Mutating a nanobody against a methyltransferase DNA-binding domain

The target was a Katanobacteria protein annotated as containing a methylated-DNA-[protein]-cysteine S-methyltransferase DNA-binding domain. The site spanned helices and neighbouring loops, combining exposed hydrophobic side chains with several lysines and arginines. The binder was a 122-residue nanobody (VHH). All structures and outcomes here were computed, so treat them as plausible predictions that no experiment has checked.

Target sequence: MEAQTSFKDRVLEEVRKIPKGSVAGYGQIALFAGKPRGAREVGWVLNRWGDDGVTPWWRIINAKGYISIKHNEISALEQKRLLENDGIEVGEDFSVPKIYFI

Starting nanobody: QVQLQESGGGLVQPGGSLRLSCAASGFTFSDYIMYWVRQAPEKGLEWVSTINSRNGKAYYKDSVKGRFTVSRDNAKNTLYLQMNSLKPEDAAQYYCAREGGGGYDDSPLEYRGQGTQVTVSS

Computed backbone of the complex, before any changes:
Amino acid sequence: MEAQTSFKDRVLEEVRKIPKGSVAGYGQIALFAGKPRGAREVGWVLNRWGDDGVTPWWRIINAKGYISIKHNEISALEQKRLLENDGIEVGEDFSVPKIYFI
Amino acid sequence: QVQLQESGGGLVQPGGSLRLSCAASGFTFSDYIMYWVRQAPEKGLEWVSTINSRNGKAYYKDSVKGRFTVSRDNAKNTLYLQMNSLKPEDAAQYYCAREGGGGYDDSPLEYRGQGTQVTVSS
């Protein structure tokens, strides 16, 4: 069963489950997708396939609660705007309070 | 030092119930997201449930939704998993785990306990 669903597909599926108003860490998605140590690979999946019109890629941030400036293909300001459209308060330092994490 | 101690596992028949507990010490329990994960023989670690430290919301793997309930008692530093309608595929070593506090590359499962065995007879 596991061999029929790629890690990429599982990552995108798990990200799509994050509701408006919530965020998740790269490591959380990796765990949910069945690869607990795969946080870096989640980042690669989202960079390559995340902007597909249906996957809320902006809801994924680092485990310390910050928008990842070095990782994001889209500027940190755009991710902040998208999170704010979800109703999430994002600090001037790009922090997202833990209360918003799933 | 962080310590997690699971208990409450055992042998049950299909359809039975068990309640797992996880006693936590060495950290401010109420500050951390907690997880239940499980591992069956010759299988990888599988996520079961998450409970958020701030909003108390619980999240579940699809195959256990409606049968399992995670809860926490922050005053007792204890995490619980109520397992109802147990199936043979639920048999596994169950671990509680604390989120990691690290950066982008860190696993969300920084610490876990020794585990407690759940066996479903048939």
């Amino acid at each position: 069963m596991e061999a029929q669903t790629s890690f990429k597909d599982r990552v995108l599926e798990e990200v799509r489950k994050i509701p408006k108003g919530s965020v998740a860490g790269y490591g959380q998605i990796a765990l949910f997708a069945g690869k607990p140590r795969g946080a870096r690979e989640v980042g690669w999946v989202l960079n390559r396939w995340g902007d597909d019109g249906v996957t809320p890629w902006w809801r994924i941030i680092n485990a310390k609660g910050y928008i990842s400036i070095k990782h994001n293909e889209i500027s940190a300001l755009e991710q902040k705007r998208l999170l704010e459209n979800d109703g999430i308060e994002v600090g001037e330092d790009f922090s997202v309070p833990k209360i918003y994490f799933i | 030092q962080v310590q997690l101690q699971e208990s409450g596992g055992g042998l049950v028949q299909p359809g039975g119930s068990l309640r797992l507990s996880c006693a936590a010490s060495g950290f401010t329990f109420s500050d951390y997201i907690m997880y239940w994960v499980r591992q069956a023989p010759e299988k990888g670690l599988e996520w079961v449930s998450t409970i958020n430290s701030r909003n108390g919301k619980a999240y579940y793997k699809d195959s256990v939704k409606g049968r399992f309930t995670v809860s926490r008692d922050n005053a007792k530093n204890t995490l619980y998993l109520q397992m109802n309608s147990l199936k043979p595929e639920d048999a596994a070593q169950y671990y509680c785990a604390r989120e990691g506090g690290g950066g982008y590359d860190d696993s969300p499962l920084e610490y876990r306990g020794q585990g407690t065995q759940v066996t479903v007879s048939s």

Numbering runs sequentially along each chain and follows no antibody scheme. Every mutation was in the binder, and each mutant was made from and compared with the template, meaning the best design at that point.

At the start, binder Tyr35, Trp47, Pro108 and Leu109 gathered around target Leu31, on a helix. CDR2 lay along the target's C-terminal stretch, from Lys98 to Ile102. Binder Asp62, Glu99 and Asp105 formed salt bridges with target Lys17, Lys98 and Arg40, respectively.

1. Carrying Glu99Lys/Gly103Asn in CDR3, the nanobody was predicted to bind far more weakly than the template. Glu99 had paired with target Lys98, while Gly103 had only grazed target Ala63 and Lys64. The mutant could not be placed reliably, so its contacts were unknown. Repulsion between the two lysines is a reasonable suspect, although losing a flexible glycine may also have hurt.

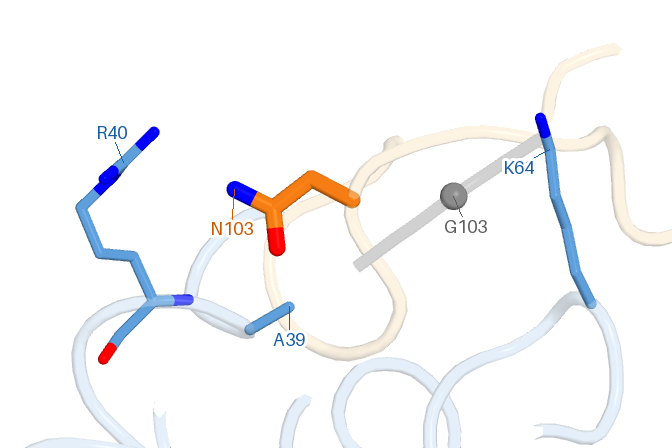
Gly103Asn laid onto the template's pose near target Ala39, Arg40 and Lys64, with the old residue gray, the new one orange and target residues blue. Here and below, any dashes link polar atoms that lie close in one sampled model; the text goes by what most predictions agree on, which may be fewer bonds.

2. For Asn55Pro in CDR2, predicted binding deteriorated relative to the template. Asn55 had hydrogen-bonded to the backbone of target Ile99, whereas proline, which cannot donate a hydrogen bond, made no lasting contact of any kind. Packing against target Lys98 also passed from binder Arg54 to Ile33. Losing touch with Ile99 at position 55 probably contributed.

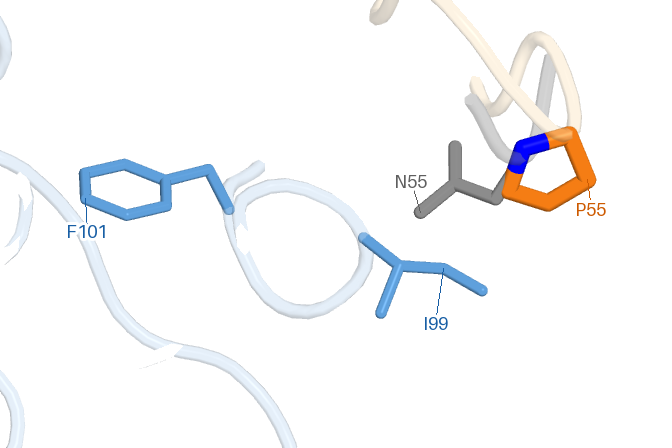
Asn55Pro beside target Ile99 and Phe101.

3. Grafting Tyr104Asp/Ser107Asn onto CDR3 improved the modelled grip on the target. Tyr104 had rested against target Tyr26 and Arg40, and the aspartate instead formed a salt bridge with target Lys70. Position 107 stayed peripheral, with serine brushing target Pro36 and asparagine brushing Arg37 as well. An extra carboxylate plausibly suited this basic surface, but neither mutation was tested alone. The double mutant became the template.

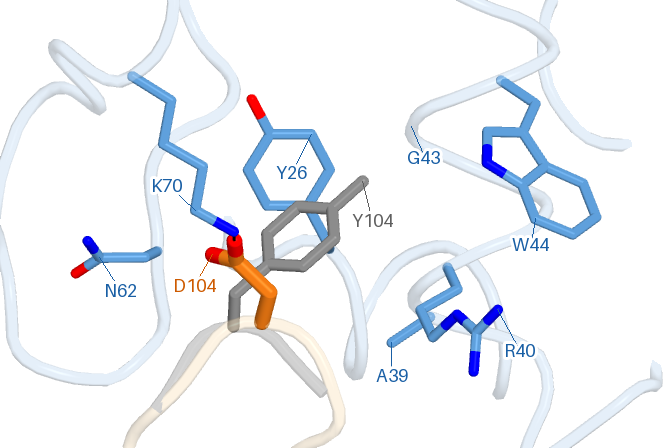
Tyr104Asp among target Tyr26, Arg40, Asn62 and Lys70.

4. With Tyr59Gln/Pro108Leu, the nanobody was expected to bind about as well as the template, which stayed in place. In CDR2, glutamine kept little of Tyr59's contact with target Ile102. In CDR3, leucine retained proline's contact with target Gly27 but exchanged Leu31 for Gln28. Binder Asp105 traded its salt bridge with target Arg40 for hydrogen bonds to the Tyr26 and Gly27 backbone, while binder Arg54 and Asp106 left target Lys98 and Ala63. The gains and losses may have cancelled.

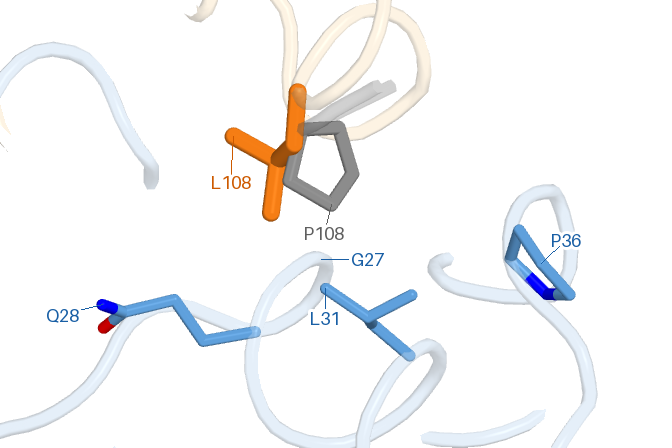
Pro108Leu with target Gly27, Gln28, Leu31 and Pro36.

5. For Asn52Ser/Pro108Ser, computed binding fell sharply. Asn52 in CDR2 had hydrogen-bonded to the backbone of target Phe101, which the shorter serine hardly reached. Ser108 gave up proline's packing against target Gly27 and Leu31 and only skimmed Arg37. The binder shifted, bringing its Asn107 against target Gly27 and losing, among other contacts, the salt bridge to target Arg40. Weakening two separate anchors at once may have let it slide.

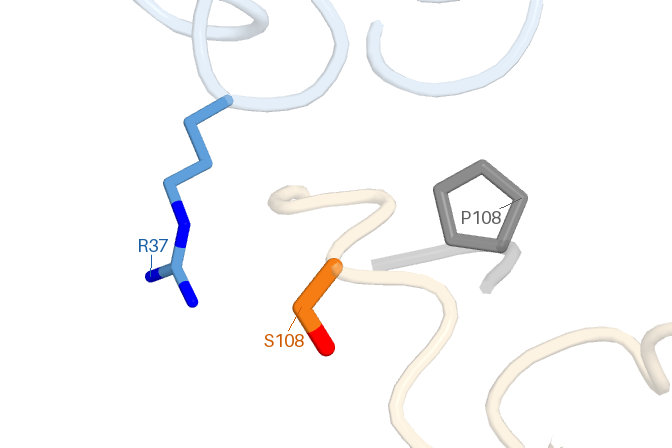
Pro108Ser near target Arg37, with the template laid onto the new pose.

6. Putting Arg54Pro/Asp105Arg into the template loosened its predicted grip. In CDR2, Arg54 had lain against target Lys98 and Ile99, and proline kept only Ile99. In CDR3, Asp105 had packed and paired with target Arg40, whereas arginine merely grazed Ala63. A positive charge was probably unwelcome beside Arg40, though its cost could not be separated from the proline's.

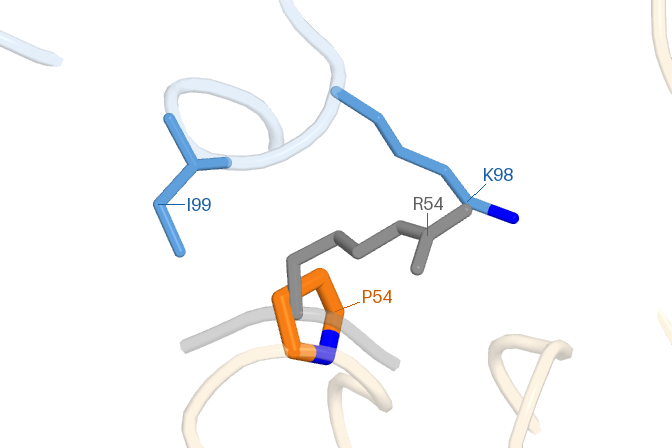
Arg54Pro beside target Lys98 and Ile99.

7. Carrying Asn52Tyr/Asp106Met, the nanobody was predicted to be a much weaker binder. In the template, Asn52 bonded to the backbone of target Phe101, and Asp106 in CDR3 sat against target Ala63. No dependable binding arrangement emerged for the mutant. Tyrosine may have been too bulky to fit so close to the target's main chain, but the methionine could have shared the blame.

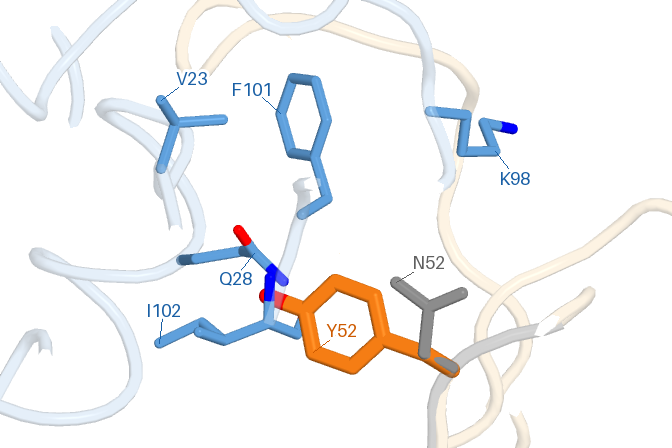
Asn52Tyr laid onto the template's pose near target Gln28, Lys98, Phe101 and Ile102.

8. With Gly102Glu/Leu109Asn in CDR3, modelled binding declined. Gly102 had lightly touched target Ala63 and Lys64, and glutamate found no stable partner despite that nearby lysine. Leu109 had covered target Leu31 and Pro36, while asparagine scarcely reached Pro36, which now met framework Leu45 of the binder. A polar side chain probably suited this hydrophobic patch poorly, and replacing the glycine may have added to the cost.

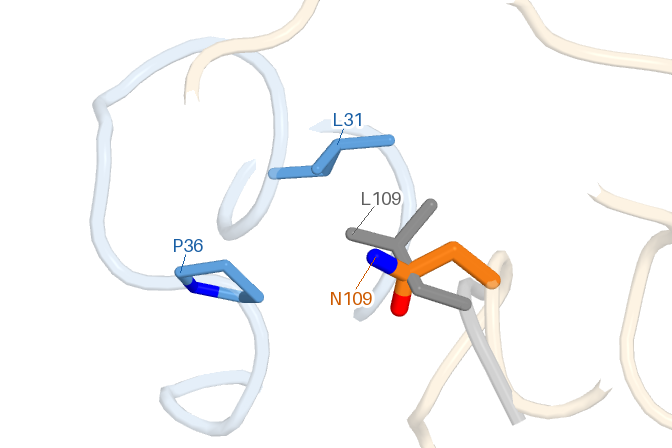
Leu109Asn with target Leu31 and Pro36.

9. Grafting Asn52Tyr/Pro108Tyr onto the template greatly weakened its computed hold. Large rings replaced both the asparagine that bonded to target Phe101 and the compact proline that fitted against target Gly27 and Leu31. Crowding at either spot was plausible, but the complex was too uncertain to show new contacts.

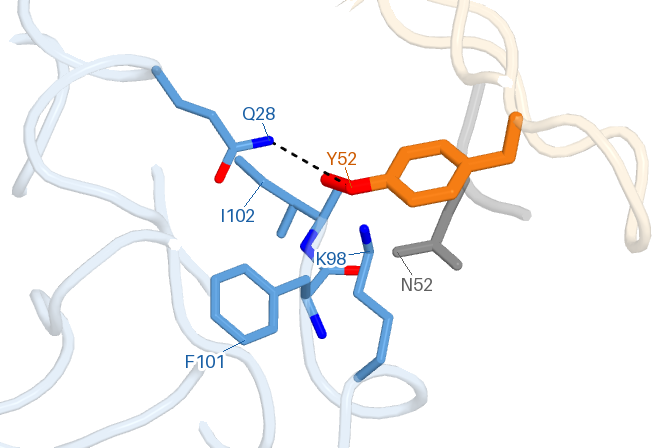
Asn52Tyr with target Gln28, Lys98, Phe101 and Ile102.

10. Bearing Asn52Tyr/Tyr59Phe in CDR2, the nanobody was expected to bind far less well, and again it had no trustworthy placement. Phenylalanine preserved the ring that Tyr59 had laid against target Ile102, removing only a hydroxyl. With so mild a companion mutation, suspicion fell more heavily on the loss of Asn52 and its hydrogen bond.

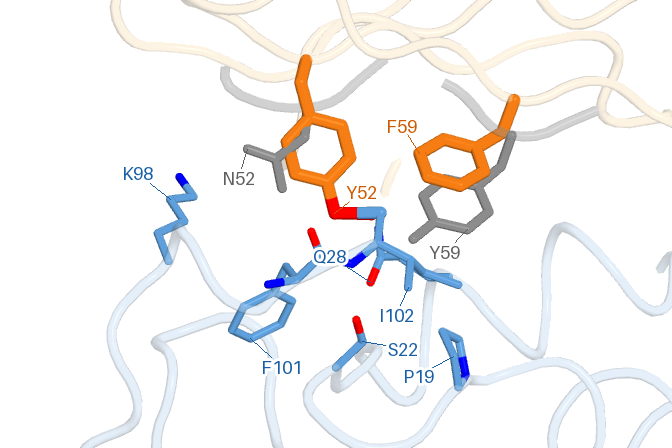
Asn52Tyr/Tyr59Phe near target Pro19, Ser22, Lys98, Phe101 and Ile102.

11. For Asn52Phe/Gly102Ala, predicted binding deteriorated severely, leaving no reliable contacts to inspect. Phenylalanine had no polar group to replace Asn52's bond to target Phe101, and alanine added a methyl where Gly102 had skirted target Ala63 and Lys64. Both small and large replacements at 52 had now accompanied heavy losses. That suggested a need for asparagine's particular reach and amide group, although a second mutation was always present.

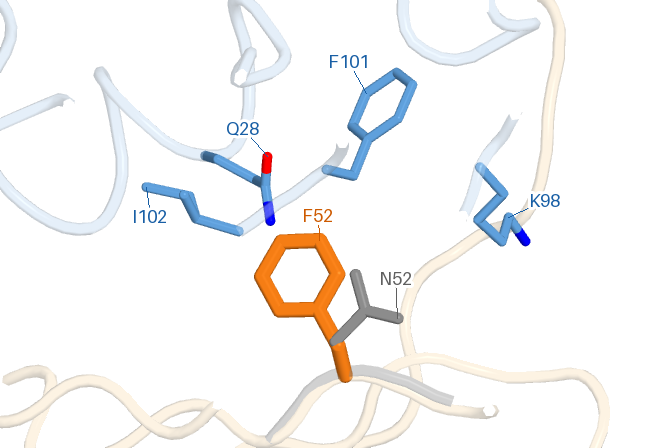
Asn52Phe laid onto the template's pose near target Gln28, Lys98, Phe101 and Ile102.

12. Introducing Arg54Lys alone tightened the modelled grip. Lysine kept the positive charge and lay against target Lys98 and Ile99, as arginine had, while binder Ile33 in CDR1 gained contact with target Phe101. The slimmer side chain may have let the neighbouring loops settle closer. This mutant became the template.

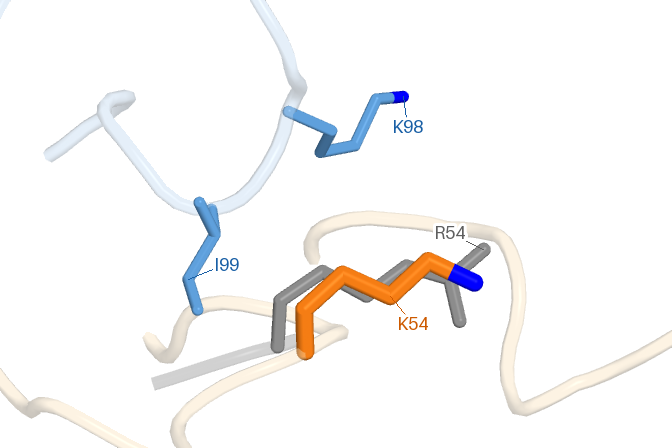
Arg54Lys beside target Lys98 and Ile99.

13. Carrying Ser53Pro/Asn55Thr in CDR2, the nanobody was predicted to bind more strongly than the template. Ser53 had hardly met target Lys98, and proline now pressed against it. Threonine lost Asn55's hydrogen bond to the backbone of target Ile99 but kept the packing there, unlike the proline in mutant 2. That bond therefore seemed dispensable in this pairing, and Pro53 may also have steadied the loop. Both mutations were carried forward.

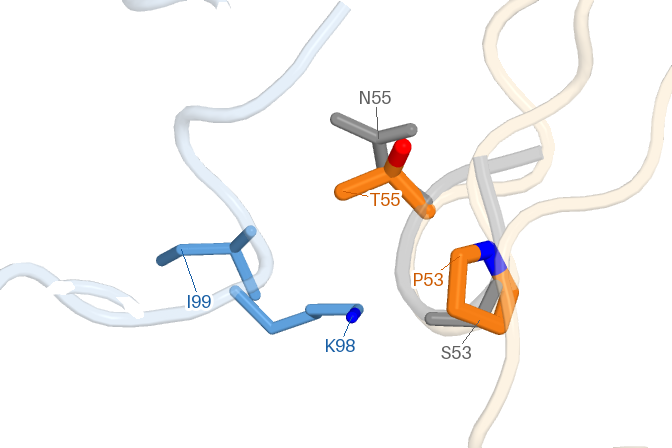
Ser53Pro/Asn55Thr with target Lys98 and Ile99.

14. For Asp104Leu/Asp105Ser, computed binding worsened. In the updated template, Asp104 hydrogen-bonded to target Asn62 and Ser68, and Asp105 rested against target Arg40. Leucine could not make those bonds and only brushed target Ala63, while serine packed against that same alanine. Farther away, binder Ile33 and Lys54 lost packing on the target's C-terminal stretch, though the backbone of binder Asp31 gained a bond to target Lys98. Removing two carboxylates probably made CDR3 a poorer match for this polar, basic region.

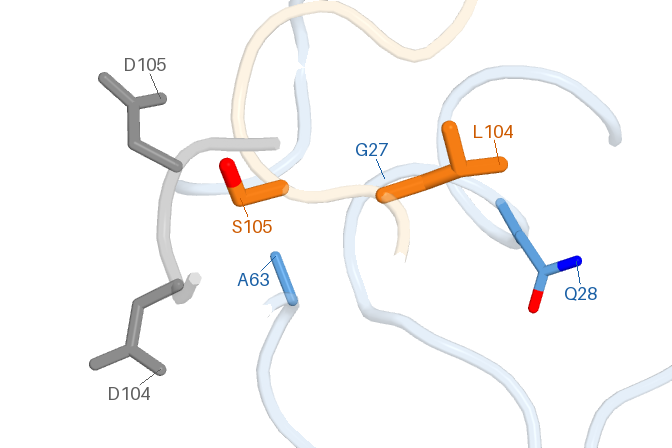
Asp104Leu/Asp105Ser near target Gly27, Gln28 and Ala63, with the template laid onto the new pose.

15. Adding Tyr59Trp/Glu99Leu to the template loosened its predicted grip drastically. Tryptophan kept the contact with target Ile102 and also reached Pro19. Leucine, however, lost Glu99's salt bridge to target Lys98 and found no steady substitute. Binder Ile33, Pro53 and Lys54 all came off that lysine too, and new contacts from binder Asp31 and Pro108 did not compensate. Together with mutant 1, this suggested that Glu99 held Lys98 where other residues could pack around it.

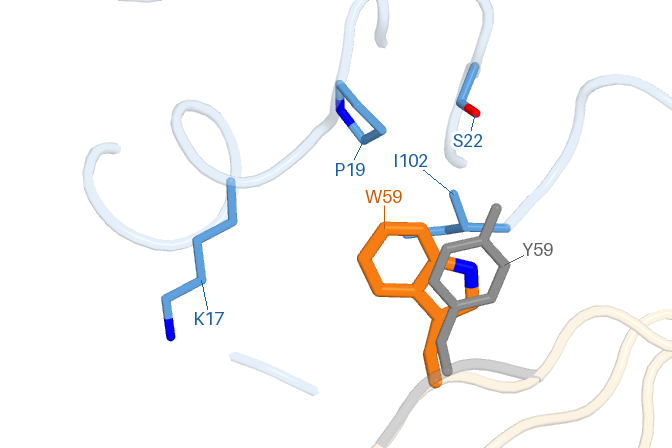
Tyr59Trp among target Lys17, Pro19, Ser22 and Ile102.

16. With Leu109Ile, the nanobody was expected to bind much like the template, so the mutation was not kept. Isoleucine covered target Leu31 and Pro36 as leucine had, consistent with a patch that accepted either aliphatic shape. Binder Gly102, Gly103 and Asp104 lost hydrogen bonds to target Lys64, Ala63 and Asn62, respectively. The contacts did not explain why those losses had no apparent cost.

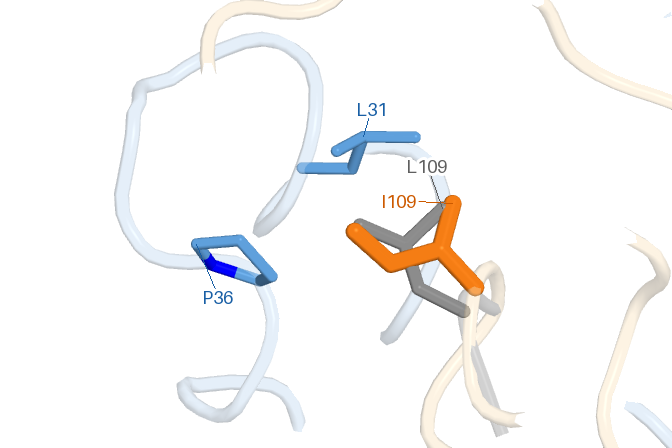
Leu109Ile with target Leu31 and Pro36.

17. For Gly102Val/Asp104Ser, modelled binding dropped relative to the template. Gly102 had made a main-chain hydrogen bond with the backbone of target Lys64, whereas valine simply leaned on that residue. Serine lost Asp104's bonds to target Asn62 and Ser68, and binder Gly103 lost its backbone bond to target Ala63. Other contacts came and went, but CDR3 seemed to fit this target loop less closely, through either mutation or both.

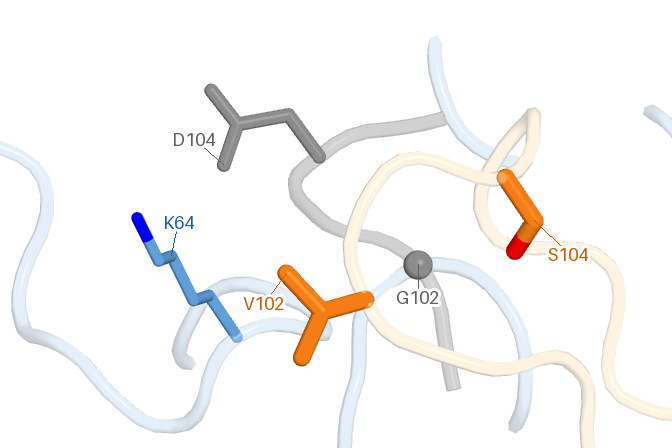
Gly102Val/Asp104Ser near target Lys64, with the template laid onto the new pose.

18. Grafting Gly102Tyr alone onto the template weakened its predicted hold. Tyrosine only grazed target Lys64, where glycine had made a backbone bond. The bonds from binder Gly103 to target Ala63 and from binder Asp104 to target Asn62 also disappeared, and target Lys98 exchanged packing with binder Lys54 for a bond to binder Asp31. Since every mutant with a side chain at 102 fared worse, the loop probably relied on glycine's small size or backbone freedom.

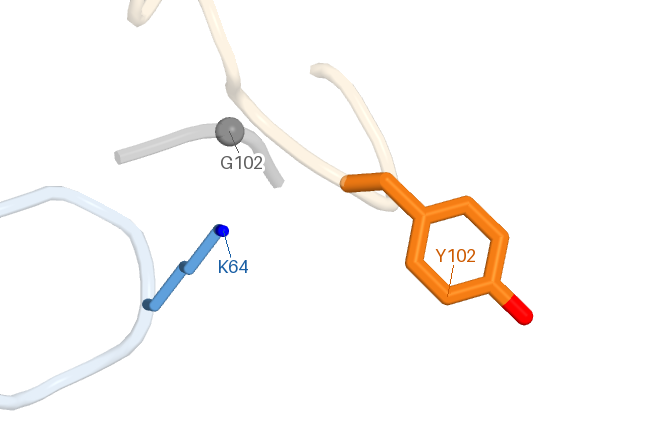
Gly102Tyr beside target Lys64.

The best design overall was mutant 13, which carried Ser53Pro/Arg54Lys/Asn55Thr/Tyr104Asp/Ser107Asn. It was predicted to bind far better than the starting nanobody, and its interface was modelled with confidence.

Final sequence: QVQLQESGGGLVQPGGSLRLSCAASGFTFSDYIMYWVRQAPEKGLEWVSTINPKTGKAYYKDSVKGRFTVSRDNAKNTLYLQMNSLKPEDAAQYYCAREGGGGDDDNPLEYRGQGTQVTVSS

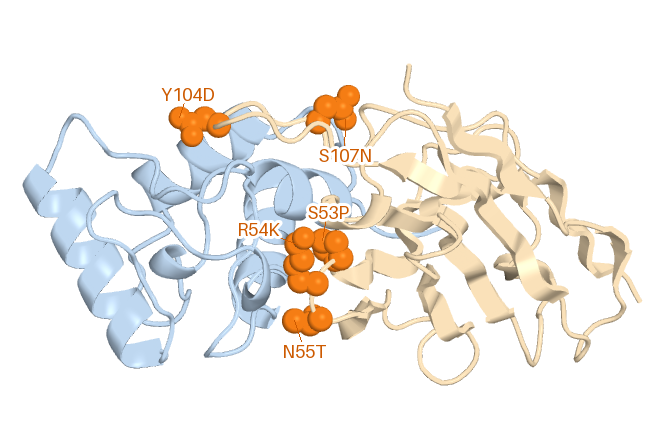
The whole final complex, with the target pale blue, the binder pale orange and the side chains that differ from the start shown as orange spheres.

For this target, the predictions favored a binder that surrounded target Lys98 and followed the backbone beside it. That meant glutamate at binder position 99 for the salt bridge and asparagine at 52, which in the final design bonded to the main chain of target Lys98 and Phe101. Every one of the largest predicted losses involved one of these two positions, always alongside another mutation. Binder Ile33, Pro53, Lys54 and Thr55 supplied the surrounding packing, with lysine preferred over arginine at 54.

Around target Leu31, the predictions favored nonpolar cover from binder Tyr35, Trp47, Pro108 and either leucine or isoleucine at 109. Tyr35 and Trp47 were never varied, nor was binder Asp62 opposite target Lys17, so their importance was inferred from contacts alone. Along the target loop from Asn62 to Ser68, and beside Arg40, the preferred CDR3 had glycines at 102 and 103 followed by aspartates at 104 and 105. The predictions argued against replacing Asn52 or Glu99, adding bulk at 102, placing proline at 55, stripping the acids from CDR3, or putting small polar residues at 108 and 109.